Engineer: The target is the invertase inhibitor from Ziziphus jujuba.

Target sequence: MKPVIISLFLSSLCFLSCSSQSVFANESNATGTNLIETACQHAGQRDLCVTTLEADPNTHDADMLGLALIALRLASSNASDISEHAKLLFKDTTLEPTIQDGYGECLDHYLDAAEQLDDSIAALLTKAYKDVEVWVKVAISDADQCESALKGKEPAMVEKNQIFRQLCNNVLAIVKVLAEK

Starting minibinder: MSLEELKEKARIVLEYLEDFPDFADSESFKSAYEILKEIIKKNGGGGSSEKLENALRLLDVLERRAKKKQ

Backbone model:
């Protein structure tokens, strides 16, 4: 028998059994490929959804709820990174003043977006999937409003907004799968 | 935090949020409320501590969101 892998799981499982009961399931529920493909079935850009999730090392042992959590954390981290980028450009006095002010609006929107996604993690963990959907859609609206505030004139930010919206759409796709159960 | 301390915090938070009727019908409030009721009724179990913490975290979120709208 292969005791090394079981020994590693028993160490983690000892920690987990203090917090929850888990049953050793067969590998078909733990394998990432079929589960990630199922998670991404409602994504508008399925291949990008799959690639994004496969690149994250925490998907290795994730169930569907774990995949939704990973997708939320990726989106929240991306929103925080964009807010830091917008903050720097808001303070850049070499920019045209209306563009500089637009980045100030983007900063506020992406701070709100990160908060919506962090709040959605709390809702996800209690299986309140409708509130996750509503709050993630607010985060998408934040990206739309950032793009509107810059009047579409900042191509690098337009690209960042699109990537962020894709990360949010991945969350919505996985949550749709969770809600159908 | 002991199970009894968690139960008392949960009771206090639930009484607070029941004074915000706009949140009483949300799926998030109902989900957190049912988890807390089950834990209090059953006197808790080993796995209930994580569920309780998640429910309390969501109730904290709902409280903060309600206050922002004030």
């Amino acid at each position: 028998m292969k005791p090394v892998i079981i020994s590693l799981f028993l160490s983690s499982l000892c920690f987990l059994s203090c917090s929850s009961q888990s049953v050793f399931a067969n590998e078909s529920n733990a394998t990432g490929t079929n589960l990630i493909e199922t998670a991404c079935q409602h994504a508008g850009q399925r291949d990008l959804c799959v690639t994004t999730l496969e690149a994250d090392p925490n998907t290795h042992d994730a169930d569907m709820l774990g995949l939704a959590l990973i997708a939320l954390r990726l989106a929240s981290s991306n929103a925080s990174d964009i807010s830091e980028h917008a903050k720097l450009l808001f303070k850049d006095t070499t920019l045209e003043p209306t563009i500089q002010d637009g980045y100030g609006e983007c900063l506020d929107h992406y701070l709100d977006a990160a908060e919506q996604l962090d709040d959605s993690i709390a809702a996800l963990l209690t299986k309140a999937y409708k509130d996750v959907e509503v709050w993630v859609k607010v985060a998408i609206s934040d990206a739309d409003q950032c793009e509107s505030a810059l009047k579409g004139k900042e191509p690098a930010m337009v690209e960042k907004n699109q990537i962020f919206r894709q990360l949010c759409n991945n969350v919505l796709a996985i949550v749709k799968v969770l809600a159908e159960k | 935090m002991s199970l009894e301390e968690l139960k008392e915090k949960a009771r206090i938070v639930l009484e607070y949020l029941e004074d915000f009727p706009d949140f009483a019908d949300s799926e998030s409030f109902k989900s957190a409320y049912e988890i807390l009721k089950e834990i209090i009724k059953k006197n808790g179990g080993g796995g209930s501590s994580e569920k309780l913490e998640n429910a309390l975290r969501l109730l904290d979120v709902l409280e903060r969101r309600a206050k922002k709208k004030q």

Analyst: All structures and changes in binding here are computed predictions, with no measurement to confirm them.

Engineer: The first trial makes binder edits L58I and L62M. What happens?

Analyst: Binder Leu58 rests against target Ala122, Ala123 and Thr126, and binder Leu62 against target Trp135. The pair is predicted to be severely damaging. No reliable bound arrangement emerges. Both replacements are hydrophobic, so shape probably matters at one or both positions.

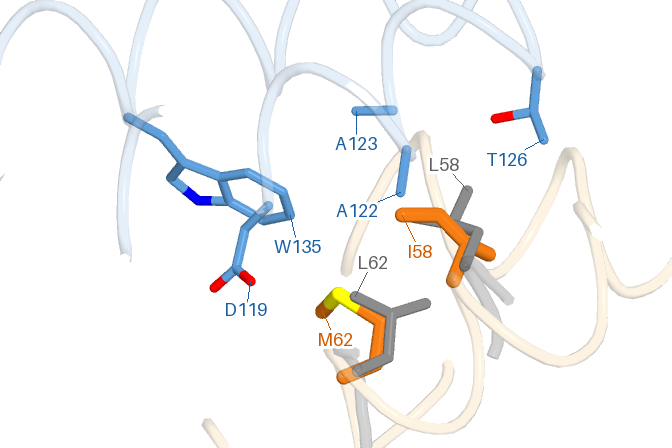
L58I and L62M near target Ala122, Thr126 and Trp135, with old side chains gray, new ones orange and target residues blue. Dashes in these pictures mark polar contacts in a single prediction; the text goes by what most predictions agree on, which may be fewer bonds.

Engineer: What about S26T with R65E?

Analyst: Binder Ser26 grazes target Asp131. Binder Arg65 hydrogen-bonds to target Gln116, forms a salt bridge with Asp119 and lies against Trp135. Predicted affinity decreases sharply, leaving no dependable pose. Glutamate would plausibly repel target Asp119, though the loop edit may contribute.

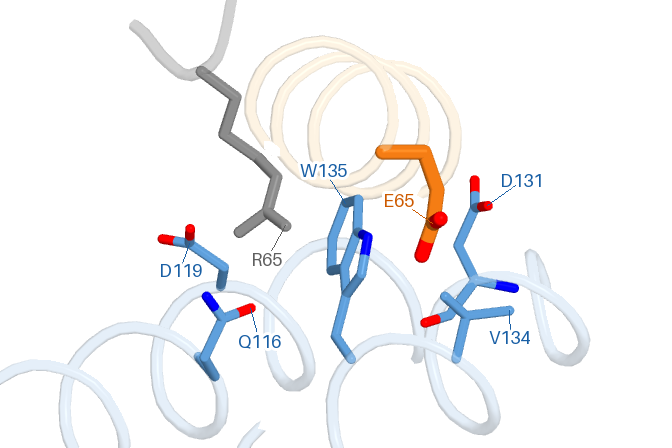
R65E overlaid on the earlier pose, beside target Gln116, Asp119 and Trp135.

Engineer: And S31N with L58V?

Analyst: Binder Ser31 only brushes target Thr126, while Leu58 covers target Ala122, Ala123 and Thr126. This is predicted to be advantageous and becomes the incumbent, the design that subsequent edits build on. Asn31 presses against target Thr126 and hydrogen-bonds to its backbone, while Val58 keeps target Ala122 and Thr126. The added bond may outweigh the lost packing, but neither edit is isolated.

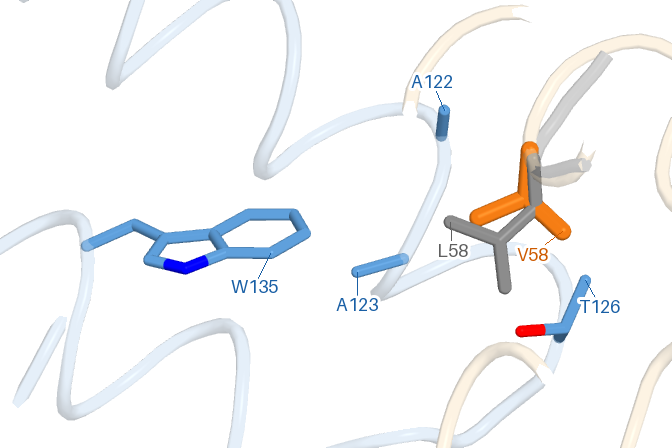
L58V beside target Ala122, Ala123 and Thr126.

Engineer: How do E27D and L62D fare?

Analyst: Binder Glu27 touches target Ala128 and hydrogen-bonds to the backbone of Tyr129 and Lys130. Leu62 meets target Trp135. Predicted affinity decreases greatly against the incumbent, and no credible complex forms. Aspartate may be too short at 27, or too polar beside the aromatic ring at 62.

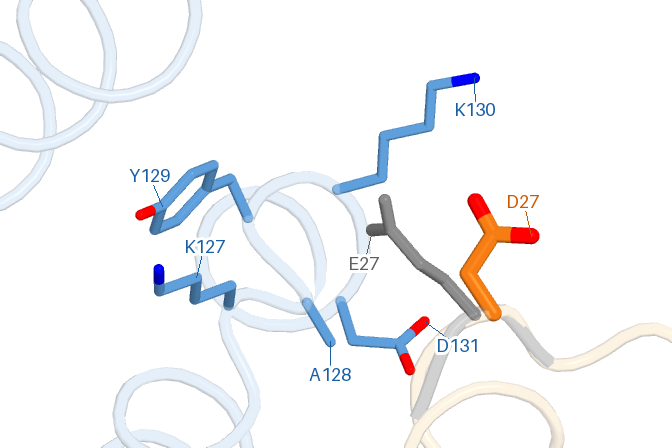
E27D overlaid on the earlier pose, near target Ala128, Tyr129 and Lys130.

Engineer: Suppose E27D comes with V61A instead?

Analyst: Binder Glu27 holds that same backbone, and Val61 sits against target Asp119 and Trp135. The combination is predicted to be very damaging. The binder shifts and Asp27 loses the backbone bonds, although Ala61 keeps its neighbours. Binder Arg57 gains a salt bridge to target Asp119, while binder Lys68 loses its bridge to target Glu115. Aspartate's shorter reach is a plausible contributor.

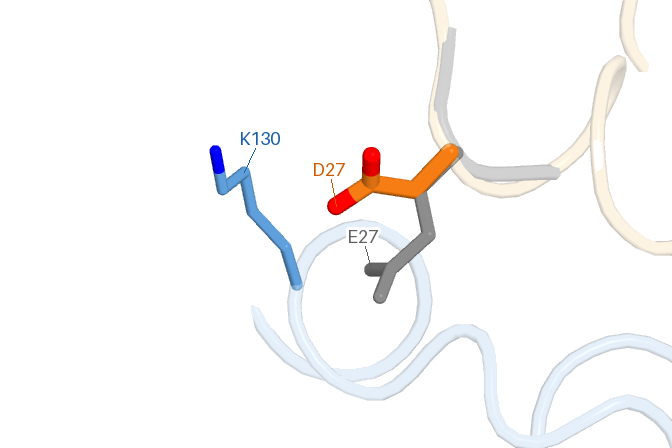
E27D near target Lys130, with the old binder overlaid on the new pose.

Engineer: What do S26N and R64L do?

Analyst: Binder Ser26 skims target Asp131, and Arg64 forms salt bridges with target Glu115 and Asp119. There is a large decrease in predicted affinity, with no trustworthy pose. Leucine cannot pair with those carboxylates, which seems the likelier cause.

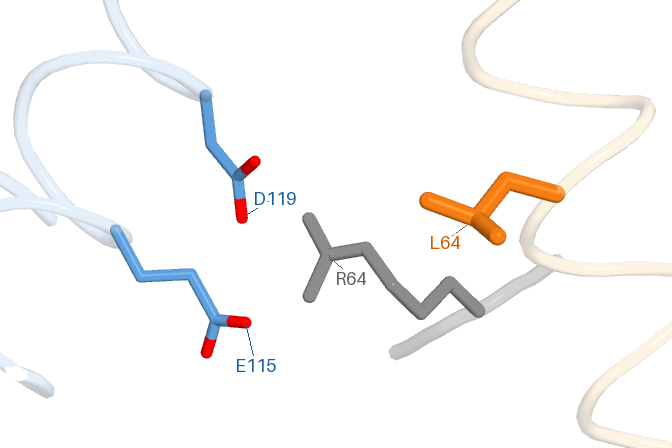
R64L overlaid on the earlier pose, beside target Glu115 and Asp119.

Engineer: How about E27R with R64Q?

Analyst: Binder Glu27 bonds to the target backbone, and Arg64 pairs with target Glu115 and Asp119. These edits are predicted to be highly damaging. The binder's placement becomes uncertain. Arginine may be unwelcome near target Lys130, and neutral glutamine cannot make salt bridges.

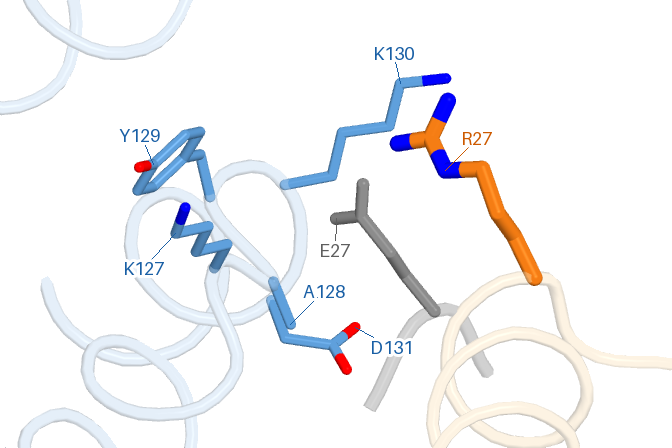
E27R overlaid on the earlier pose, near target Lys127, Ala128 and Lys130.

Engineer: And S26P with N54T?

Analyst: Binder Ser26 lightly touches target Asp131, and Asn54 leans on target Leu125. Predicted affinity decreases steeply, without a convincing pose. Proline might distort the loop preceding binder Glu27, or branched threonine might suit its helix poorly.

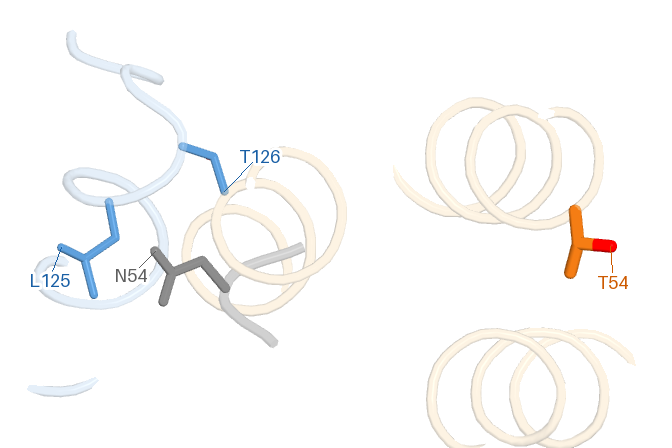
N54T overlaid on the earlier pose, beside target Leu125 and Thr126.

Engineer: What comes of V61I and L62M?

Analyst: Binder Val61 and Leu62 both meet target Trp135, and Val61 also touches target Asp119. The trial is predicted to be strongly damaging. Both replacements keep those partners, but the pose moves and binder Arg64 loses its packing against target Glu115. This patch may need a precise fit, though the contacts hardly explain so large a loss.

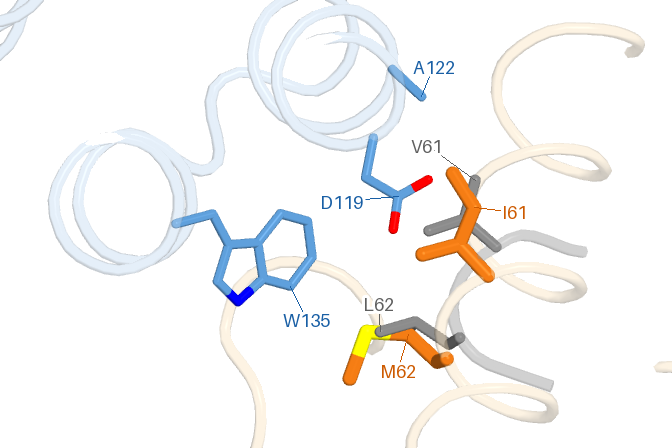
V61I and L62M beside target Asp119, Ala122 and Trp135.

Engineer: What about L62F and R65F?

Analyst: Binder Leu62 and Arg65 share target Trp135, with Arg65 also bonding to target Gln116 and Asp119. Predicted affinity decreases drastically, and no pose is dependable. Phenylalanine cannot replace arginine's polar bonds, and the rings may crowd the tryptophan.

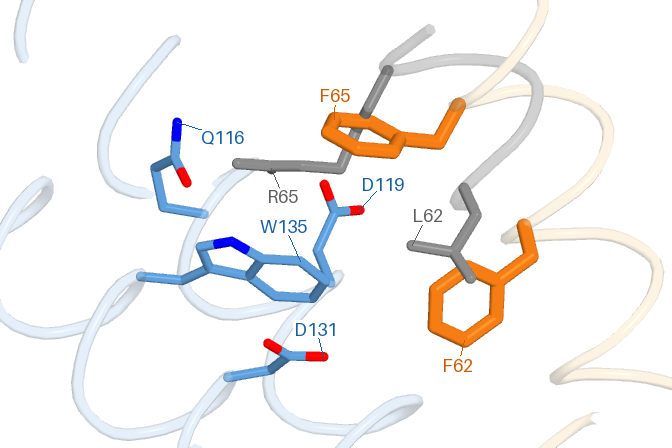
L62F and R65F overlaid on the earlier pose, near target Gln116, Asp119 and Trp135.

Engineer: And E27D with R64A?

Analyst: Binder Glu27 reaches the backbone of target Tyr129 and Lys130, while Arg64 bridges target Glu115 and Asp119. Shortening both is predicted to be severely damaging. No clear arrangement remains, perhaps because polar anchors weaken at both ends of the site.

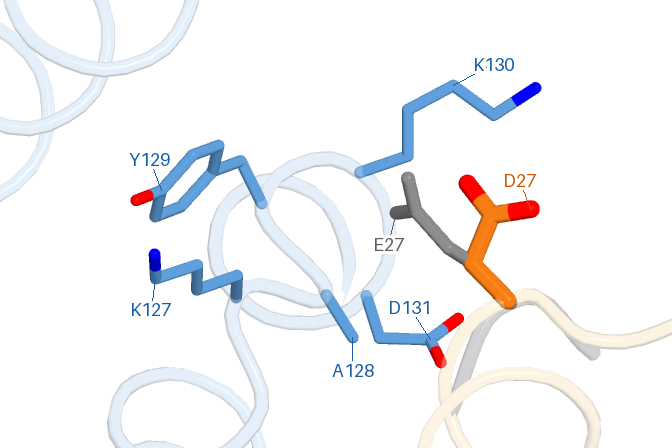
E27D near target Ala128, Tyr129 and Lys130.

Engineer: How does V58A with R65Q compare?

Analyst: Binder Val58 contacts target Ala122 and Thr126, and Arg65 engages target Gln116, Asp119 and Trp135. Predicted affinity decreases. In a shifted pose, Ala58 scarcely reaches target Thr126. Gln65 keeps arginine's partners, but a hydrogen bond replaces the salt bridge. Lost packing and charge probably outweigh a new bridge from binder Lys68 to target Asp112.

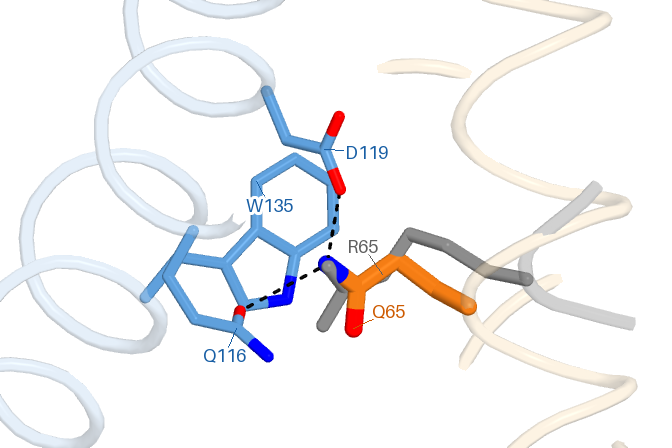
R65Q beside target Gln116, Asp119 and Trp135.

Engineer: What happens with Y33K and K37E?

Analyst: Neither Tyr33 nor Lys37 of the binder steadily touches the target. Predicted affinity increases greatly, making this the incumbent. The new residues make no steady contact either, but binder Ile12, Leu56 and Val58 gain packing against target Phe9, Leu10 and Ala123, respectively. Lys33 and Glu37 lie a helical turn apart and might stabilize their helix by pairing, although the contacts do not establish that.

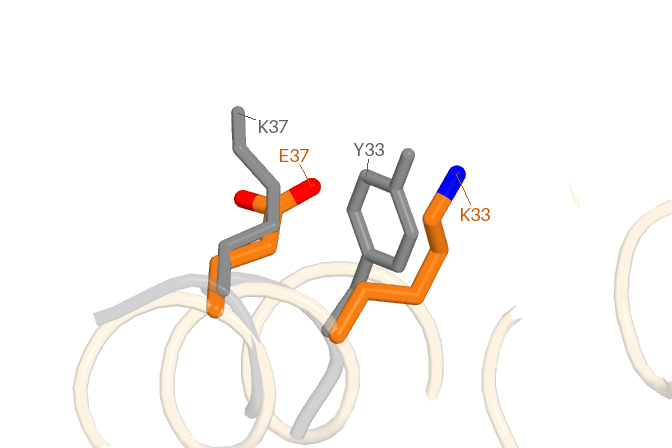
Y33K and K37E, with the old binder overlaid on the new pose and no target residue close enough to draw.

Engineer: And E18K with G46P?

Analyst: Binder Glu18, in the first helix, and Gly46, in a loop, have no lasting target contacts. The edits are predicted to be tolerated, and the incumbent stays. Neither replacement engages the target, which may explain the neutral result, although binder Glu53 now touches target Leu13.

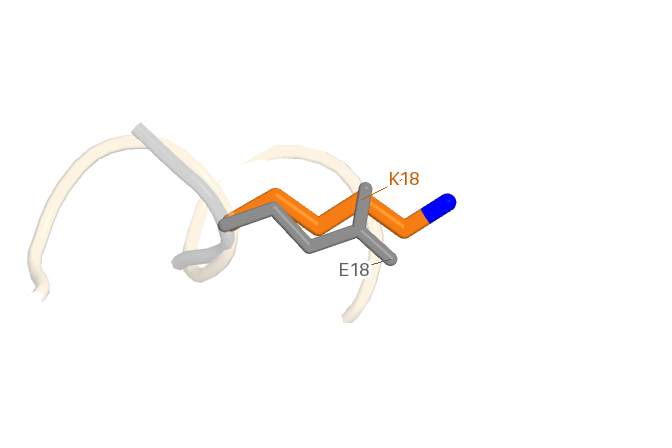
E18K, with no target residue close enough to draw.

Engineer: What do E27Q and L52F give?

Analyst: Binder Glu27 touches target Ala128 and Lys130 alongside its backbone bonds, and Leu52 touches target Leu13. Predicted affinity is essentially unchanged, so neither edit is kept. Gln27 preserves glutamate's contacts, suggesting that reach and hydrogen bonding matter more than negative charge. Phe52 loses target Leu13 at no evident cost.

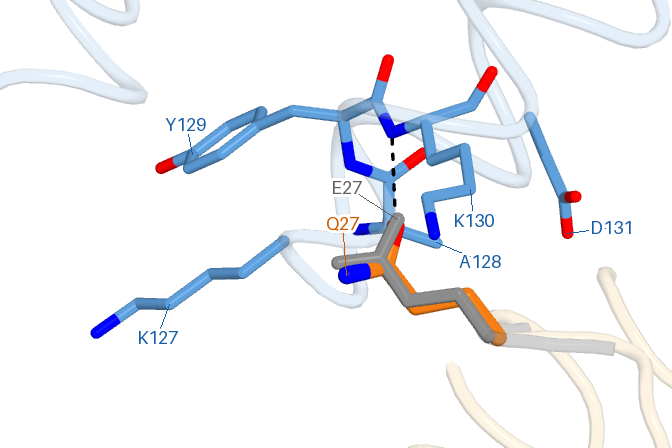
E27Q near target Ala128, Tyr129 and Lys130.

Engineer: How about K7I and E15D?

Analyst: Binder Lys7 and Glu15 lie in the first helix without persistent target contacts. The pair is predicted to be advantageous and joins the incumbent. Neither new residue gains a partner. The pose shifts, separating binder Ile12 and Val13 from target Phe9, and binder Asp19 from target Lys2. The contacts leave this improvement unexplained.

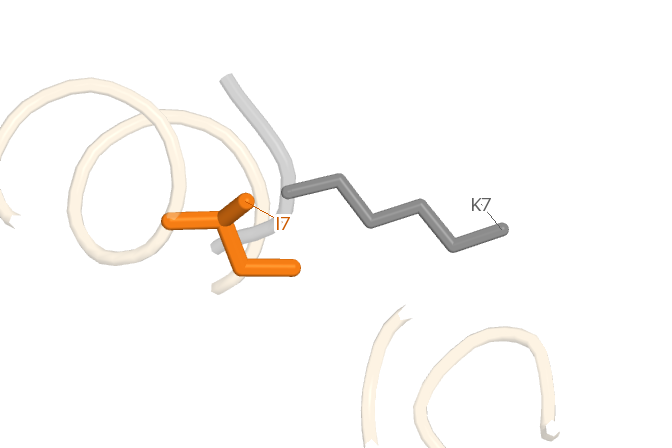
K7I, with the old binder overlaid on the new pose and no target residue close enough to draw.

Engineer: And S26T with K68R?

Analyst: Binder Ser26 grazes target Asp131, and Lys68 forms a salt bridge with target Glu115. The changes are predicted to be tolerated, leaving the incumbent in place. Thr26 and Arg68 reproduce those contacts, so either positive side chain apparently serves at 68.

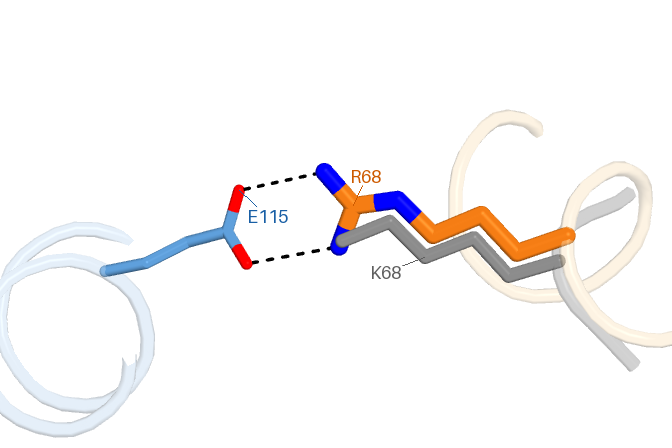
K68R beside target Glu115.

Engineer: Which design is best overall?

Analyst: The one carrying K7I, E15D, S31N, Y33K, K37E and L58V. Its predicted affinity is far above the start's, and its interface is modelled with confidence.

Final sequence: MSLEELIEKARIVLDYLEDFPDFADSESFKNAKEILEEIIKKNGGGGSSEKLENALRVLDVLERRAKKKQ

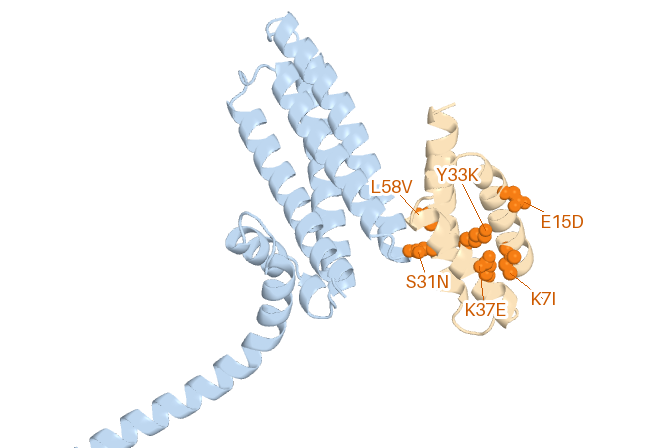
The final complex, with the target pale blue, the binder pale orange and side chains that differ from the start as orange spheres.

Engineer: What does this target want from a binder?

Analyst: The predictions favor positive side chains facing target Glu115 and Asp119: binder Arg64, Arg65, and lysine or arginine at 68. Beside them, they favor closely fitted aliphatic residues, with binder Val61 and Leu62 on target Trp135, and Val58 over target Ala122, Ala123 and Thr126. Binder Ile35, Asn54 and Arg57 complete that packing.

They also favor hydrogen bonds to the target backbone from glutamate or glutamine at 27 and asparagine at 31, with binder Ser28 holding target Asp131. Positions without direct contact deserve attention too, as the Lys33 and Glu37 pair shows.

The predictions argue against removing the charge at 64 or 65, putting aspartate or arginine at 27, and reshaping 61 or 62. They also disfavor proline at 26 with threonine at 54. Because every edit comes paired with another, each single-position preference remains an inference.